# Mutating a minibinder against a cyclic nucleotide-binding domain

The target is a cyclic nucleotide-binding domain-containing protein from the Terrabacteria group.

Target sequence: MEAPTASFVDTLARLSLFADLTHPQLEAVAHSFGEEVFAEGQRVIRQDVTGGGFHVILDGEAQVVIDGQERARLTRGDFFGEIALLTDEVPTADVIATSLLRCMIIPDHELKAFLLKQPSVMYRMLQIEARRLRAANVWNS

Starting binder: QSRRRRRIRRRRRRLLKLIEILLDLFQYVYKNDKGVTKTEKEYFKELERQVKEAVEEEERDEKRE

Here is the predicted structure of the unmutated complex.
């Protein structure tokens, strides 16, 4: 099995989600999970369709579309697909690449175990989701 | 429109559900002392409080509708 590129490991190291991982832990993540590249316009997650996986954006941009309306833009360091996976519900949004998009993907069945094994990642995910919740309350109140 | 308000509330509820699941997982790790720092424990306790407030707020909003 080939070692991951320094570029891949270095990119992971700079993301807030993985900020507390040691270099050996980042290398282990890079060995365990693959990258995938998506073309501009490609639908990465389909609304109401399970099985897409947890995605962390390494480079590029995507849009979140709910019922045909853009609700958010995602860029390097953002992640998606976690809500449906962890709540055992279908995705409520399409995620569509708006540029050449590179992601690290954690398969559906591996995310929970990964978070339990790496609680620092879970801690950072909680921080991010809490900020998203507060932003939604402000916009909607 | 009430449809827009319902969609917004459902999205908020899904985020709350996710955060509650993550807090339960984190509590499991914390109880078993799996490398959780004091700063993380303090943040966890404050986040737990904020989530309880958000859930209570959501319940009050439902009663008004």
């Amino acid at each position: 099995m080939e070692a991951p590129t320094a570029s891949f490991v270095d990119t992971l190291a700079r993301l807030s989600l993985f900020a507390d991982l040691t270099h050996p832990q980042l290398e282990a993540v890079a060995h365990s999970f693959g990258e995938e590249v998506f073309a501009e316009g490609q639908r990465v997650i389909r609304q109401d369709v399970t099985g897409g996986g947890f995605h962390v954006i390494l480079d590029g941009e995507a849009q979140v579309v709910i019922d045909g309306q853009e609700r958010a833009r995602l860029t390097r360091g953002d992640f998606f697909g976690e809500i449906a996976l962890l709540t055992d519900e279908v995705p409520t949004a399409d995620v569509i690449a708006t540029s050449l998009l590179r992601c690290m993907i954690i398969p559906d069945h591996e995310l929970k175990a990964f978070l339990l094994k790496q609680p620092s990642v879970m801690y950072r995910m909680l921080q991010i989701e809490a900020r998203r919740l507060r932003a939604a309350n402000v916009w909607n109140s | 429109q009430s449809r827009r308000r319902r969609r917004i509330r459902r999205r908020r509820r899904r985020l709350l559900k996710l955060i509650e699941i993550l807090l339960d997982l984190f509590q499991y790790v914390y109880k078993n002392d799996k490398g959780v720092t004091k700063t993380e424990k303090e943040y966890f306790k404050e986040l737990e409080r904020q989530v309880k407030e958000a859930v209570e707020e959501e319940e009050r909003d439902e009663k008004r509708e």

All structures and binding effects described here were computed rather than measured.

## 1. Position 16

Once leucine 16 was mutated to lysine, predicted binding stayed about the same, so the starting binder remained the baseline, the best design so far. The leucine had rested against target Leu133, whereas lysine found no steady partner, suggesting that this contact was dispensable.

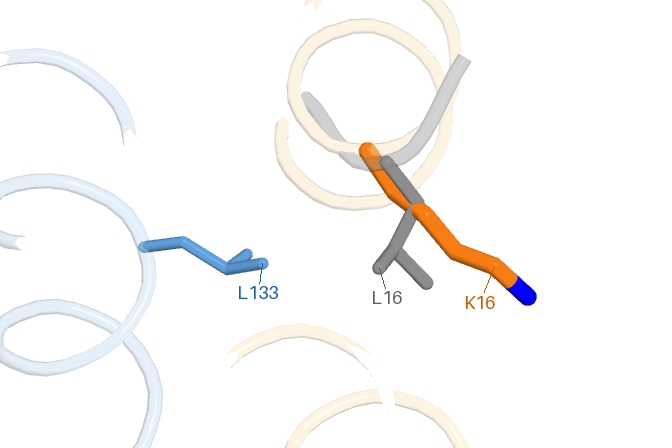
Leucine 16 (gray) to lysine (orange), with target Leu133 (blue). These views use one predicted model apiece and draw its polar contacts as dashes; a bond that most other predictions lack is treated as absent in the text.

## 2. Position 14

Predicted binding after mutating arginine 14 to tyrosine was on par with the baseline, which stayed. Tyrosine replaced the salt bridge to target Glu89 with a hydrogen bond and kept touching Thr92, but lost Ile83 and the Val90 backbone. New salt bridges elsewhere, to target Asp48 and Asp67, may have compensated.

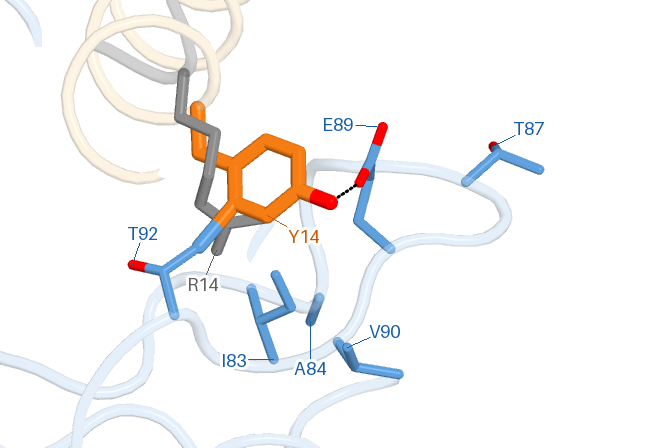
Arginine 14 to tyrosine, with target Ile83, Glu89, Val90 and Thr92.

## 3. Positions 12, 14 and 15

The design with arginine 12 to glutamate, arginine 14 to lysine and leucine 15 to aspartate was predicted to underperform the baseline badly and was dropped. It could not be placed reliably. Binder Leu15 had packed against target Arg132 and Leu133, where burying a carboxylate could be costly, though no mutation was isolated.

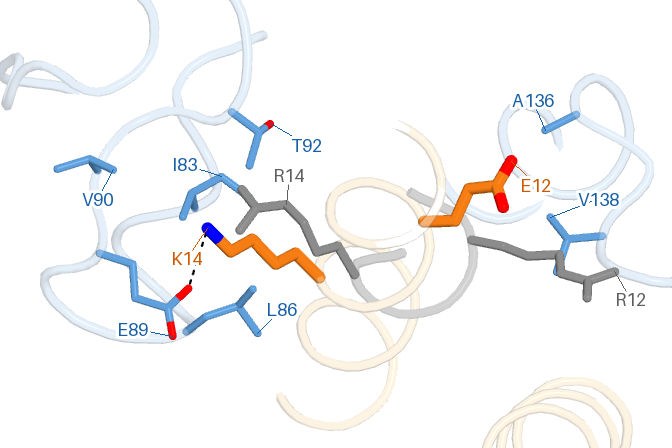
Arginine 14 to lysine and arginine 12 to glutamate, with target Glu89 and Ala136.

## 4. Position 18

With leucine 18 mutated to alanine, the predicted interaction strengthened, making this the new baseline. Alanine kept the contacts with target Ile83 and Leu86 but no longer reached Glu129. A methyl group may suit this hydrophobic spot without crowding the neighbouring charge.

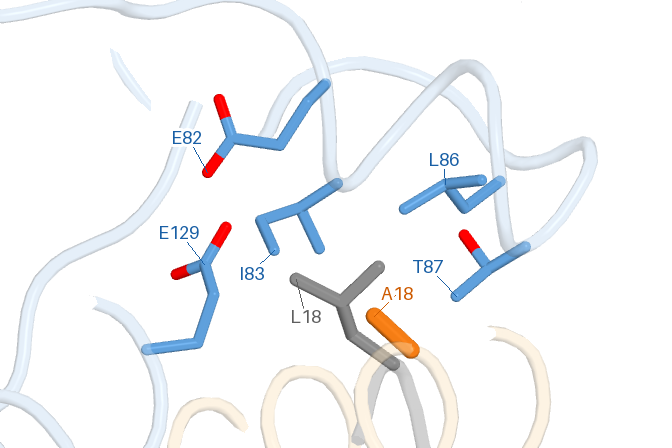
Leucine 18 to alanine, with target Ile83, Leu86 and Glu129.

## 5. Positions 22, 23 and 47

After leucine 22 to glutamine, leucine 23 to methionine and leucine 47 to methionine, modelled binding was worse, and the baseline held. Binder Gln22 hydrogen-bonded to target Glu129 but lost Met125, while both new methionines still touched target Leu126. The hydrogen bond may not have repaid placing an amide among hydrophobic residues.

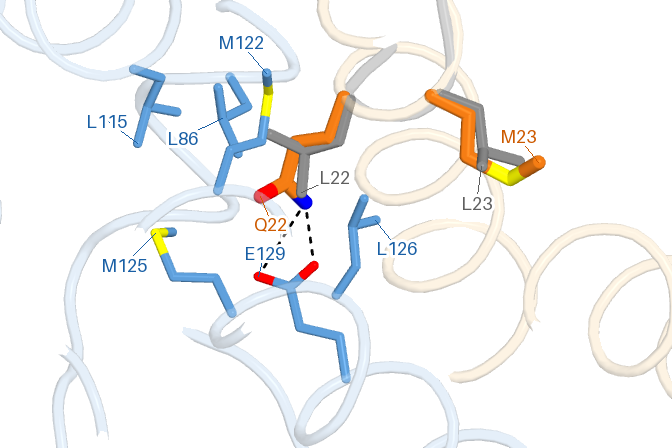
Leucine 22 to glutamine and leucine 23 to methionine, with target Leu126 and Glu129.

## 6. Positions 14, 21 and 40

The design combining arginine 14 to methionine, isoleucine 21 to leucine and glutamate 40 to isoleucine fell far below the baseline in predicted binding and was discarded. Its placement was uncertain. One possible cost is that methionine cannot reproduce arginine's polar bonds to target Glu89 and Val90.

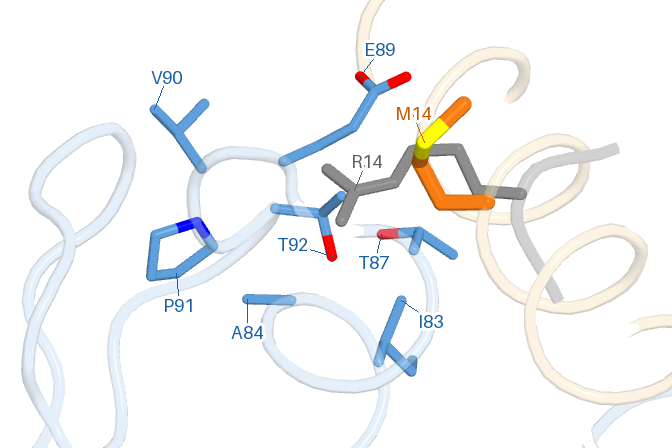
Arginine 14 to methionine, with target Glu89, Val90 and Thr92.

## 7. Positions 21, 22 and 43

Once isoleucine 21 to valine, leucine 22 to serine and tyrosine 43 to phenylalanine were introduced, the predicted interaction weakened sharply. No dependable complex emerged, and the baseline stood. Small, polar serine may have left bare the patch that leucine had covered: target Leu86, Met122, Met125 and Leu126.

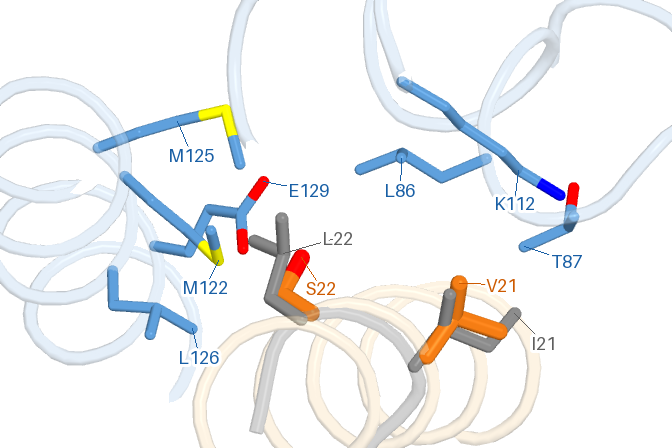
Leucine 22 to serine and isoleucine 21 to valine, with target Thr87, Met122 and Leu126.

## 8. Positions 12, 15 and 17

Computed binding after arginine 12 to histidine, leucine 15 to isoleucine and lysine 17 to valine was far worse than the baseline's, so none was kept. The new contacts could not be determined. Valine cannot replace lysine's salt bridge to target Glu89, and two added beta-branched residues may have destabilized the binder's first helix.

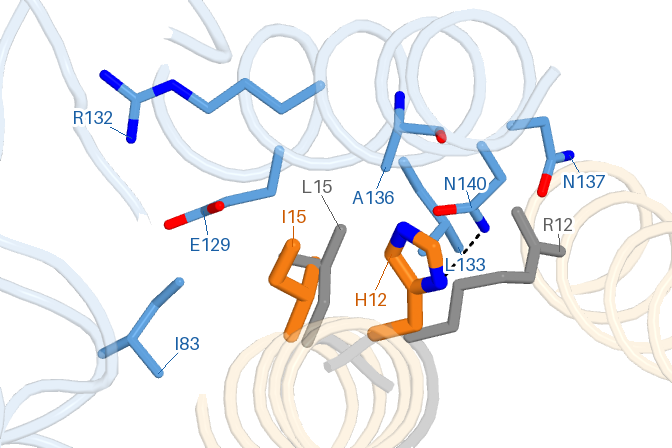
Leucine 15 to isoleucine and arginine 12 to histidine, with target Arg132 and Leu133.

## 9. Positions 11, 14 and 25

The design with arginine 11 to asparagine, arginine 14 to tyrosine and leucine 25 to valine trailed the baseline by a wide predicted margin and was set aside, its geometry unresolved. Binder Tyr14 had been tolerated earlier, which casts suspicion on shortening binder Arg11, beside target Ile66, or binder Leu25, beside target Leu116 and Met122.

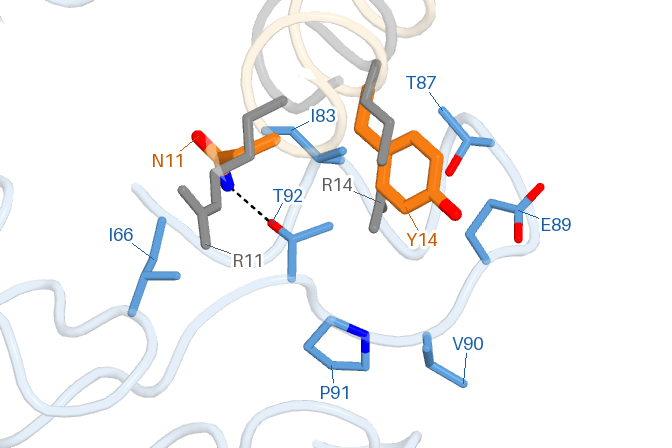
Arginine 14 to tyrosine and arginine 11 to asparagine, with target Ile66 and Glu89.

## 10. Positions 7, 22 and 58

With arginine 7 to threonine, leucine 22 to methionine and glutamate 58 to threonine, the predicted interaction strengthened, and all three entered the baseline. Binder Thr7 hydrogen-bonded to target Asp67, which arginine had only grazed. Methionine preserved leucine's hydrophobic contacts. On the second helix, binder Thr58 packed against target Leu133 and hydrogen-bonded to Asn137, where glutamate had made no steady contact. Short hydroxyl side chains plausibly fit these close approaches, though the credit cannot be divided.

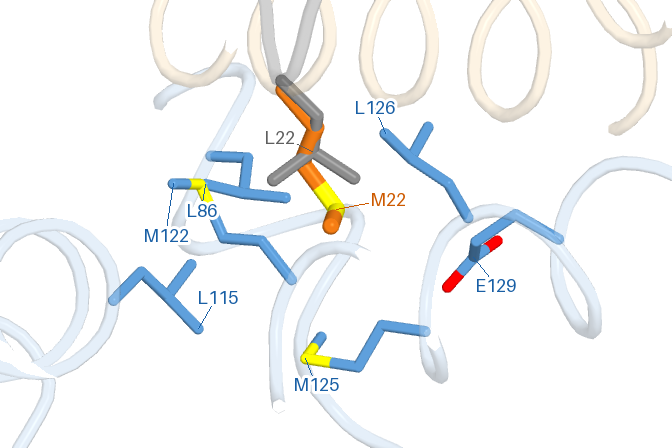
Leucine 22 to methionine, with target Leu86, Met122, Met125 and Leu126.

## 11. Positions 40, 43 and 61

Predicted binding after glutamate 40 to glutamine, tyrosine 43 to asparagine and aspartate 61 to threonine was better, and this design became the baseline. Binder Thr61 settled against target Asn137, which aspartate had only brushed. Binder Asn43 still touched target Tyr123, and position 40 still lacked a steady partner. These small contact changes do not clearly explain the gain.

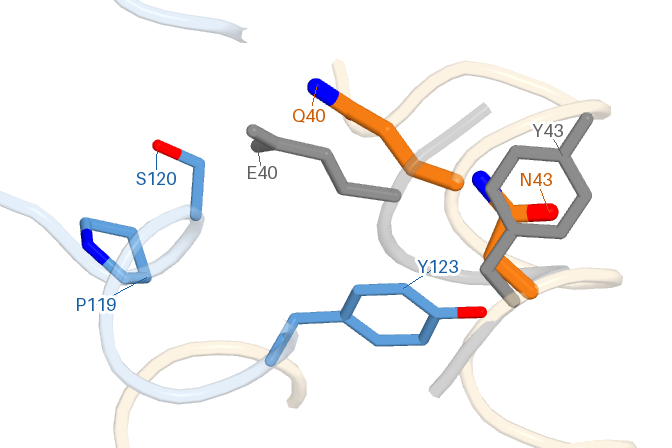
Tyrosine 43 to asparagine and glutamate 40 to glutamine, with target Ser120 and Tyr123.

## 12. Positions 25, 54 and 57

The design with leucine 25 to isoleucine, alanine 54 to phenylalanine and glutamate 57 to serine was predicted to bind far less well than the baseline and was rejected. It had no trustworthy placement. Phenylalanine may not fit where alanine met target Ala130 and Arg134, and serine cannot keep glutamate's salt bridge to that arginine.

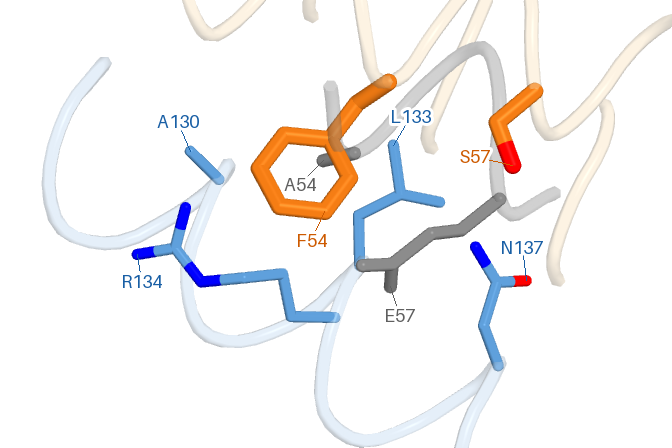
Alanine 54 to phenylalanine and glutamate 57 to serine, with target Ala130 and Arg134.

## 13. Positions 17, 19 and 61

Once lysine 17 to histidine, isoleucine 19 to arginine and threonine 61 to histidine were introduced, modelled binding weakened greatly, leaving the baseline in place. With the complex uncertain, plausible causes include losing lysine's salt bridge to target Glu89 and forcing a charge where isoleucine had packed against target Leu133.

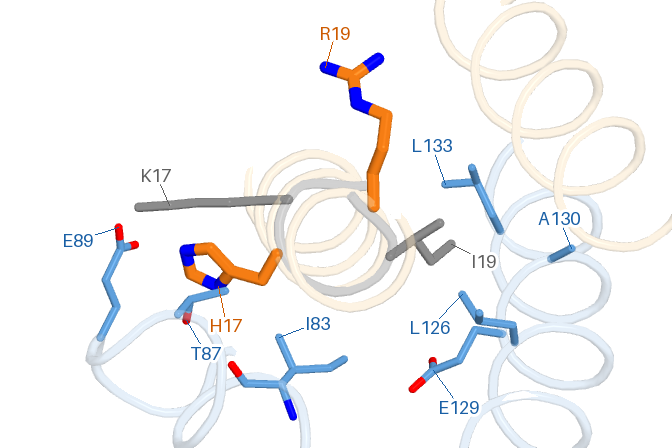
Isoleucine 19 to arginine and lysine 17 to histidine, overlaid on the earlier design's pose, with target Glu89 and Leu133.

## 14. Positions 11, 22 and 61

Expected binding after arginine 11 to phenylalanine, methionine 22 to aspartate and threonine 61 to glycine was level with the baseline, which was retained. Binder Phe11 lost a hydrogen bond to target Thr92 but extended its packing to Ile83, Ala93 and Ala136. Binder Asp22 shed most of methionine's packing and sat near the like-charged target Glu129, while glycine released target Asn137. Gains and losses may have cancelled.

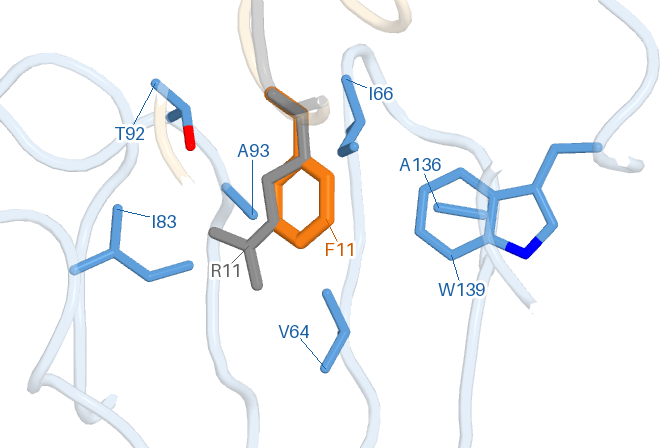
Arginine 11 to phenylalanine, with target Ile66, Ile83, Ala93 and Trp139.

## 15. Positions 7, 26 and 54

The design with threonine 7 to histidine, phenylalanine 26 to isoleucine and alanine 54 to glycine greatly underperformed the baseline in prediction and was dropped. Histidine lost the hydrogen bond to target Asp67, isoleucine no longer reached target Pro119 or Tyr123, and glycine gave up target Ala130 and Arg134. Any of these losses could have contributed.

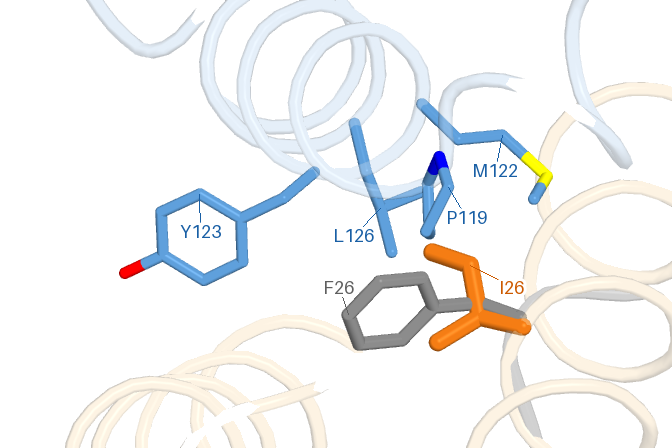
Phenylalanine 26 to isoleucine, with target Pro119, Met122, Tyr123 and Leu126.

## 16. Positions 21, 43 and 57

With isoleucine 21 to asparagine, asparagine 43 to valine and glutamate 57 to proline, the computed interaction weakened severely, so the baseline stayed. No reliable arrangement was found. Proline could disrupt the second helix while removing the salt bridge to target Arg134, and asparagine may pack less well than isoleucine against target Thr87.

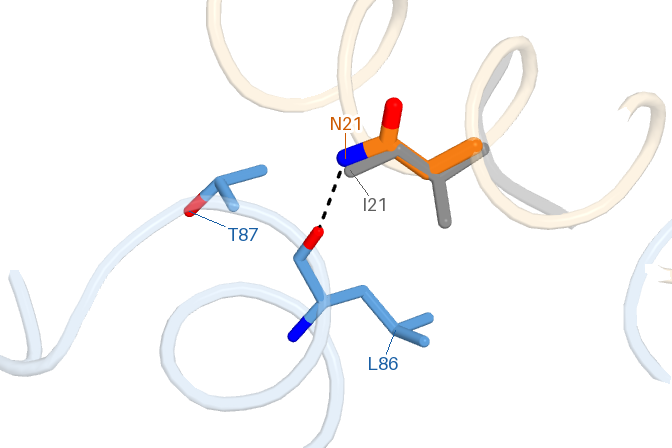
Isoleucine 21 to asparagine, with target Leu86 and Thr87.

## 17. Positions 5, 11 and 13

Predicted binding after arginine 5 to glutamine, arginine 11 to alanine and arginine 13 to threonine was comparable to the baseline's, and the mutations were not adopted. Binder positions 5 and 13 hardly engaged the target before or after. Alanine surrendered most of arginine's contact with target Ile66, Thr92 and Trp139, suggesting that it was not essential.

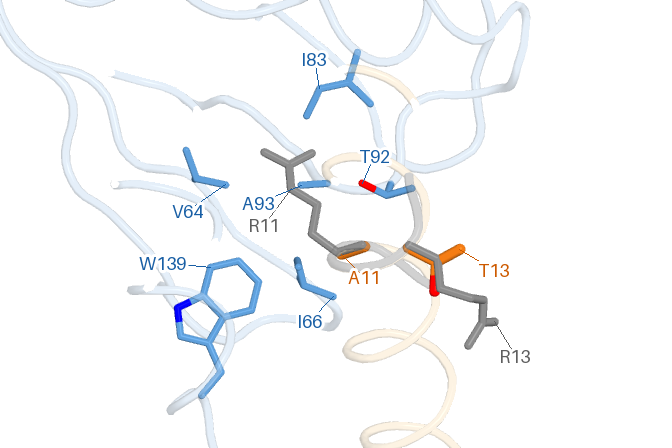
Arginine 11 to alanine and arginine 13 to threonine, with target Ile66, Thr92 and Trp139.

## 18. Positions 3, 10 and 26

The design with arginine 3 to methionine, arginine 10 to asparagine and phenylalanine 26 to valine was predicted to underperform the baseline and was not kept. The arginines' salt bridges to target Asp67 and Asp48 disappeared, and valine touched only target Met122. Both lost charge pairing and reduced packing may have mattered.

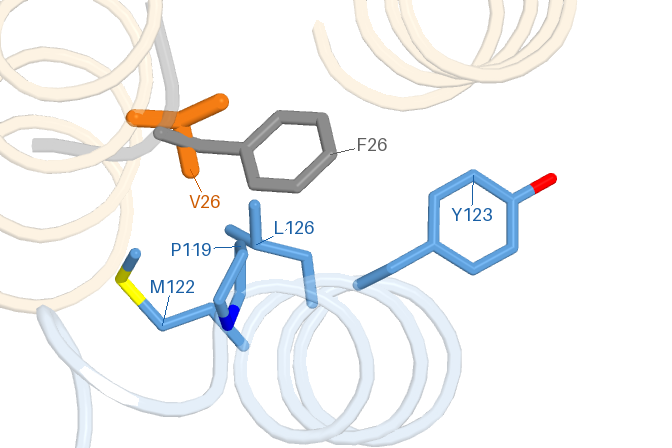
Phenylalanine 26 to valine, with target Pro119, Met122, Tyr123 and Leu126.

## 19. Positions 7, 26 and 61

Once threonine 7 to arginine, phenylalanine 26 to tyrosine and threonine 61 to leucine were introduced, the predicted interaction was essentially unaltered, and the baseline remained. Binder Arg7 took over from binder Arg3 in pairing with target Asp67, and leucine still touched target Asn137. Tyrosine kept all of phenylalanine's partners, suggesting that either ring suits this patch.

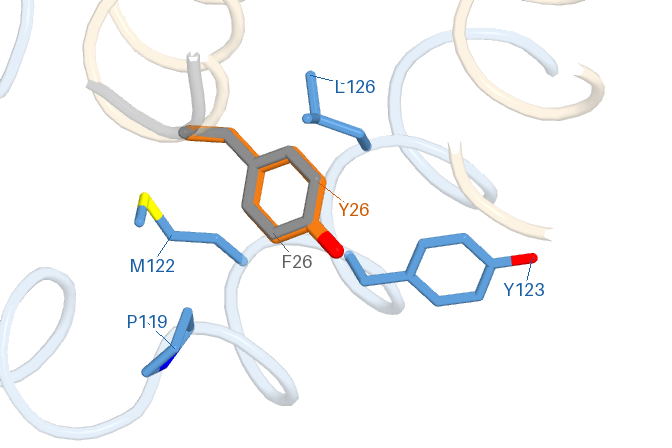
Phenylalanine 26 to tyrosine, with target Pro119, Met122, Tyr123 and Leu126.

## What the predictions favor

Design 11 was the best overall, with a confidently modelled interface and far better predicted binding than the start. It carried Ala18 from design 4, Thr7, Met22 and Thr58 from design 10, and its own Gln40, Asn43 and Thr61.

Final binder: QSRRRRTIRRRRRRLLKAIEIMLDLFQYVYKNDKGVTKTQKENFKELERQVKEAVEETERTEKRE

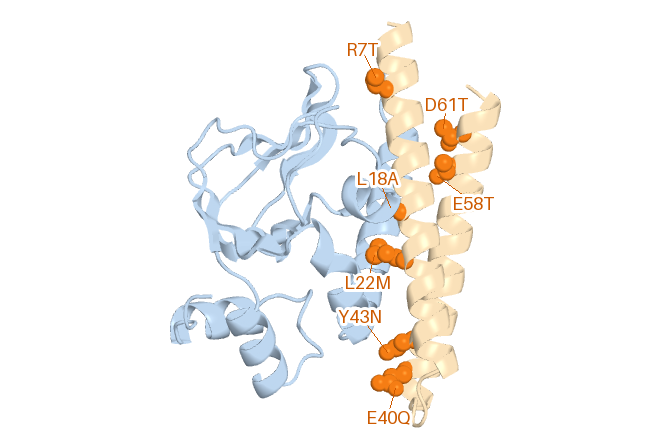
The final complex, with the target pale blue, the binder pale orange and side chains that differ from the start as orange spheres.

Most mutations came in groups, so preferences at single positions are largely inferences. The predictions favor a hydrophobic face on the binder's first helix, with Leu15, Ile19, Ile21, Leu25 and methionine or leucine at 22, covering target Leu86, Thr87, Met122, Leu126 and Leu133. Size matters along that face: binder position 18 did better with alanine than leucine, while 26 appeared to need an aromatic ring to reach target Pro119 and Tyr123.

Around this core, they favor positive binder residues at 3, 10, 14 and 17 facing target Asp67, Asp48 and Glu89, although tyrosine also served at 14. On the second helix, they favor a small Ala54 and an acidic Glu57 beside target Arg134, and threonines at 58 and 61 beside target Asn137. Binder positions 5, 11, 13 and 16 looked tolerant.

The changes to avoid are charges at binder positions 15 or 19, beta-branched side chains at 26, bulk or glycine at 54, and proline within the second helix. Polar residues at 22 also look risky, since the only such design that held level in predicted binding had gained packing elsewhere.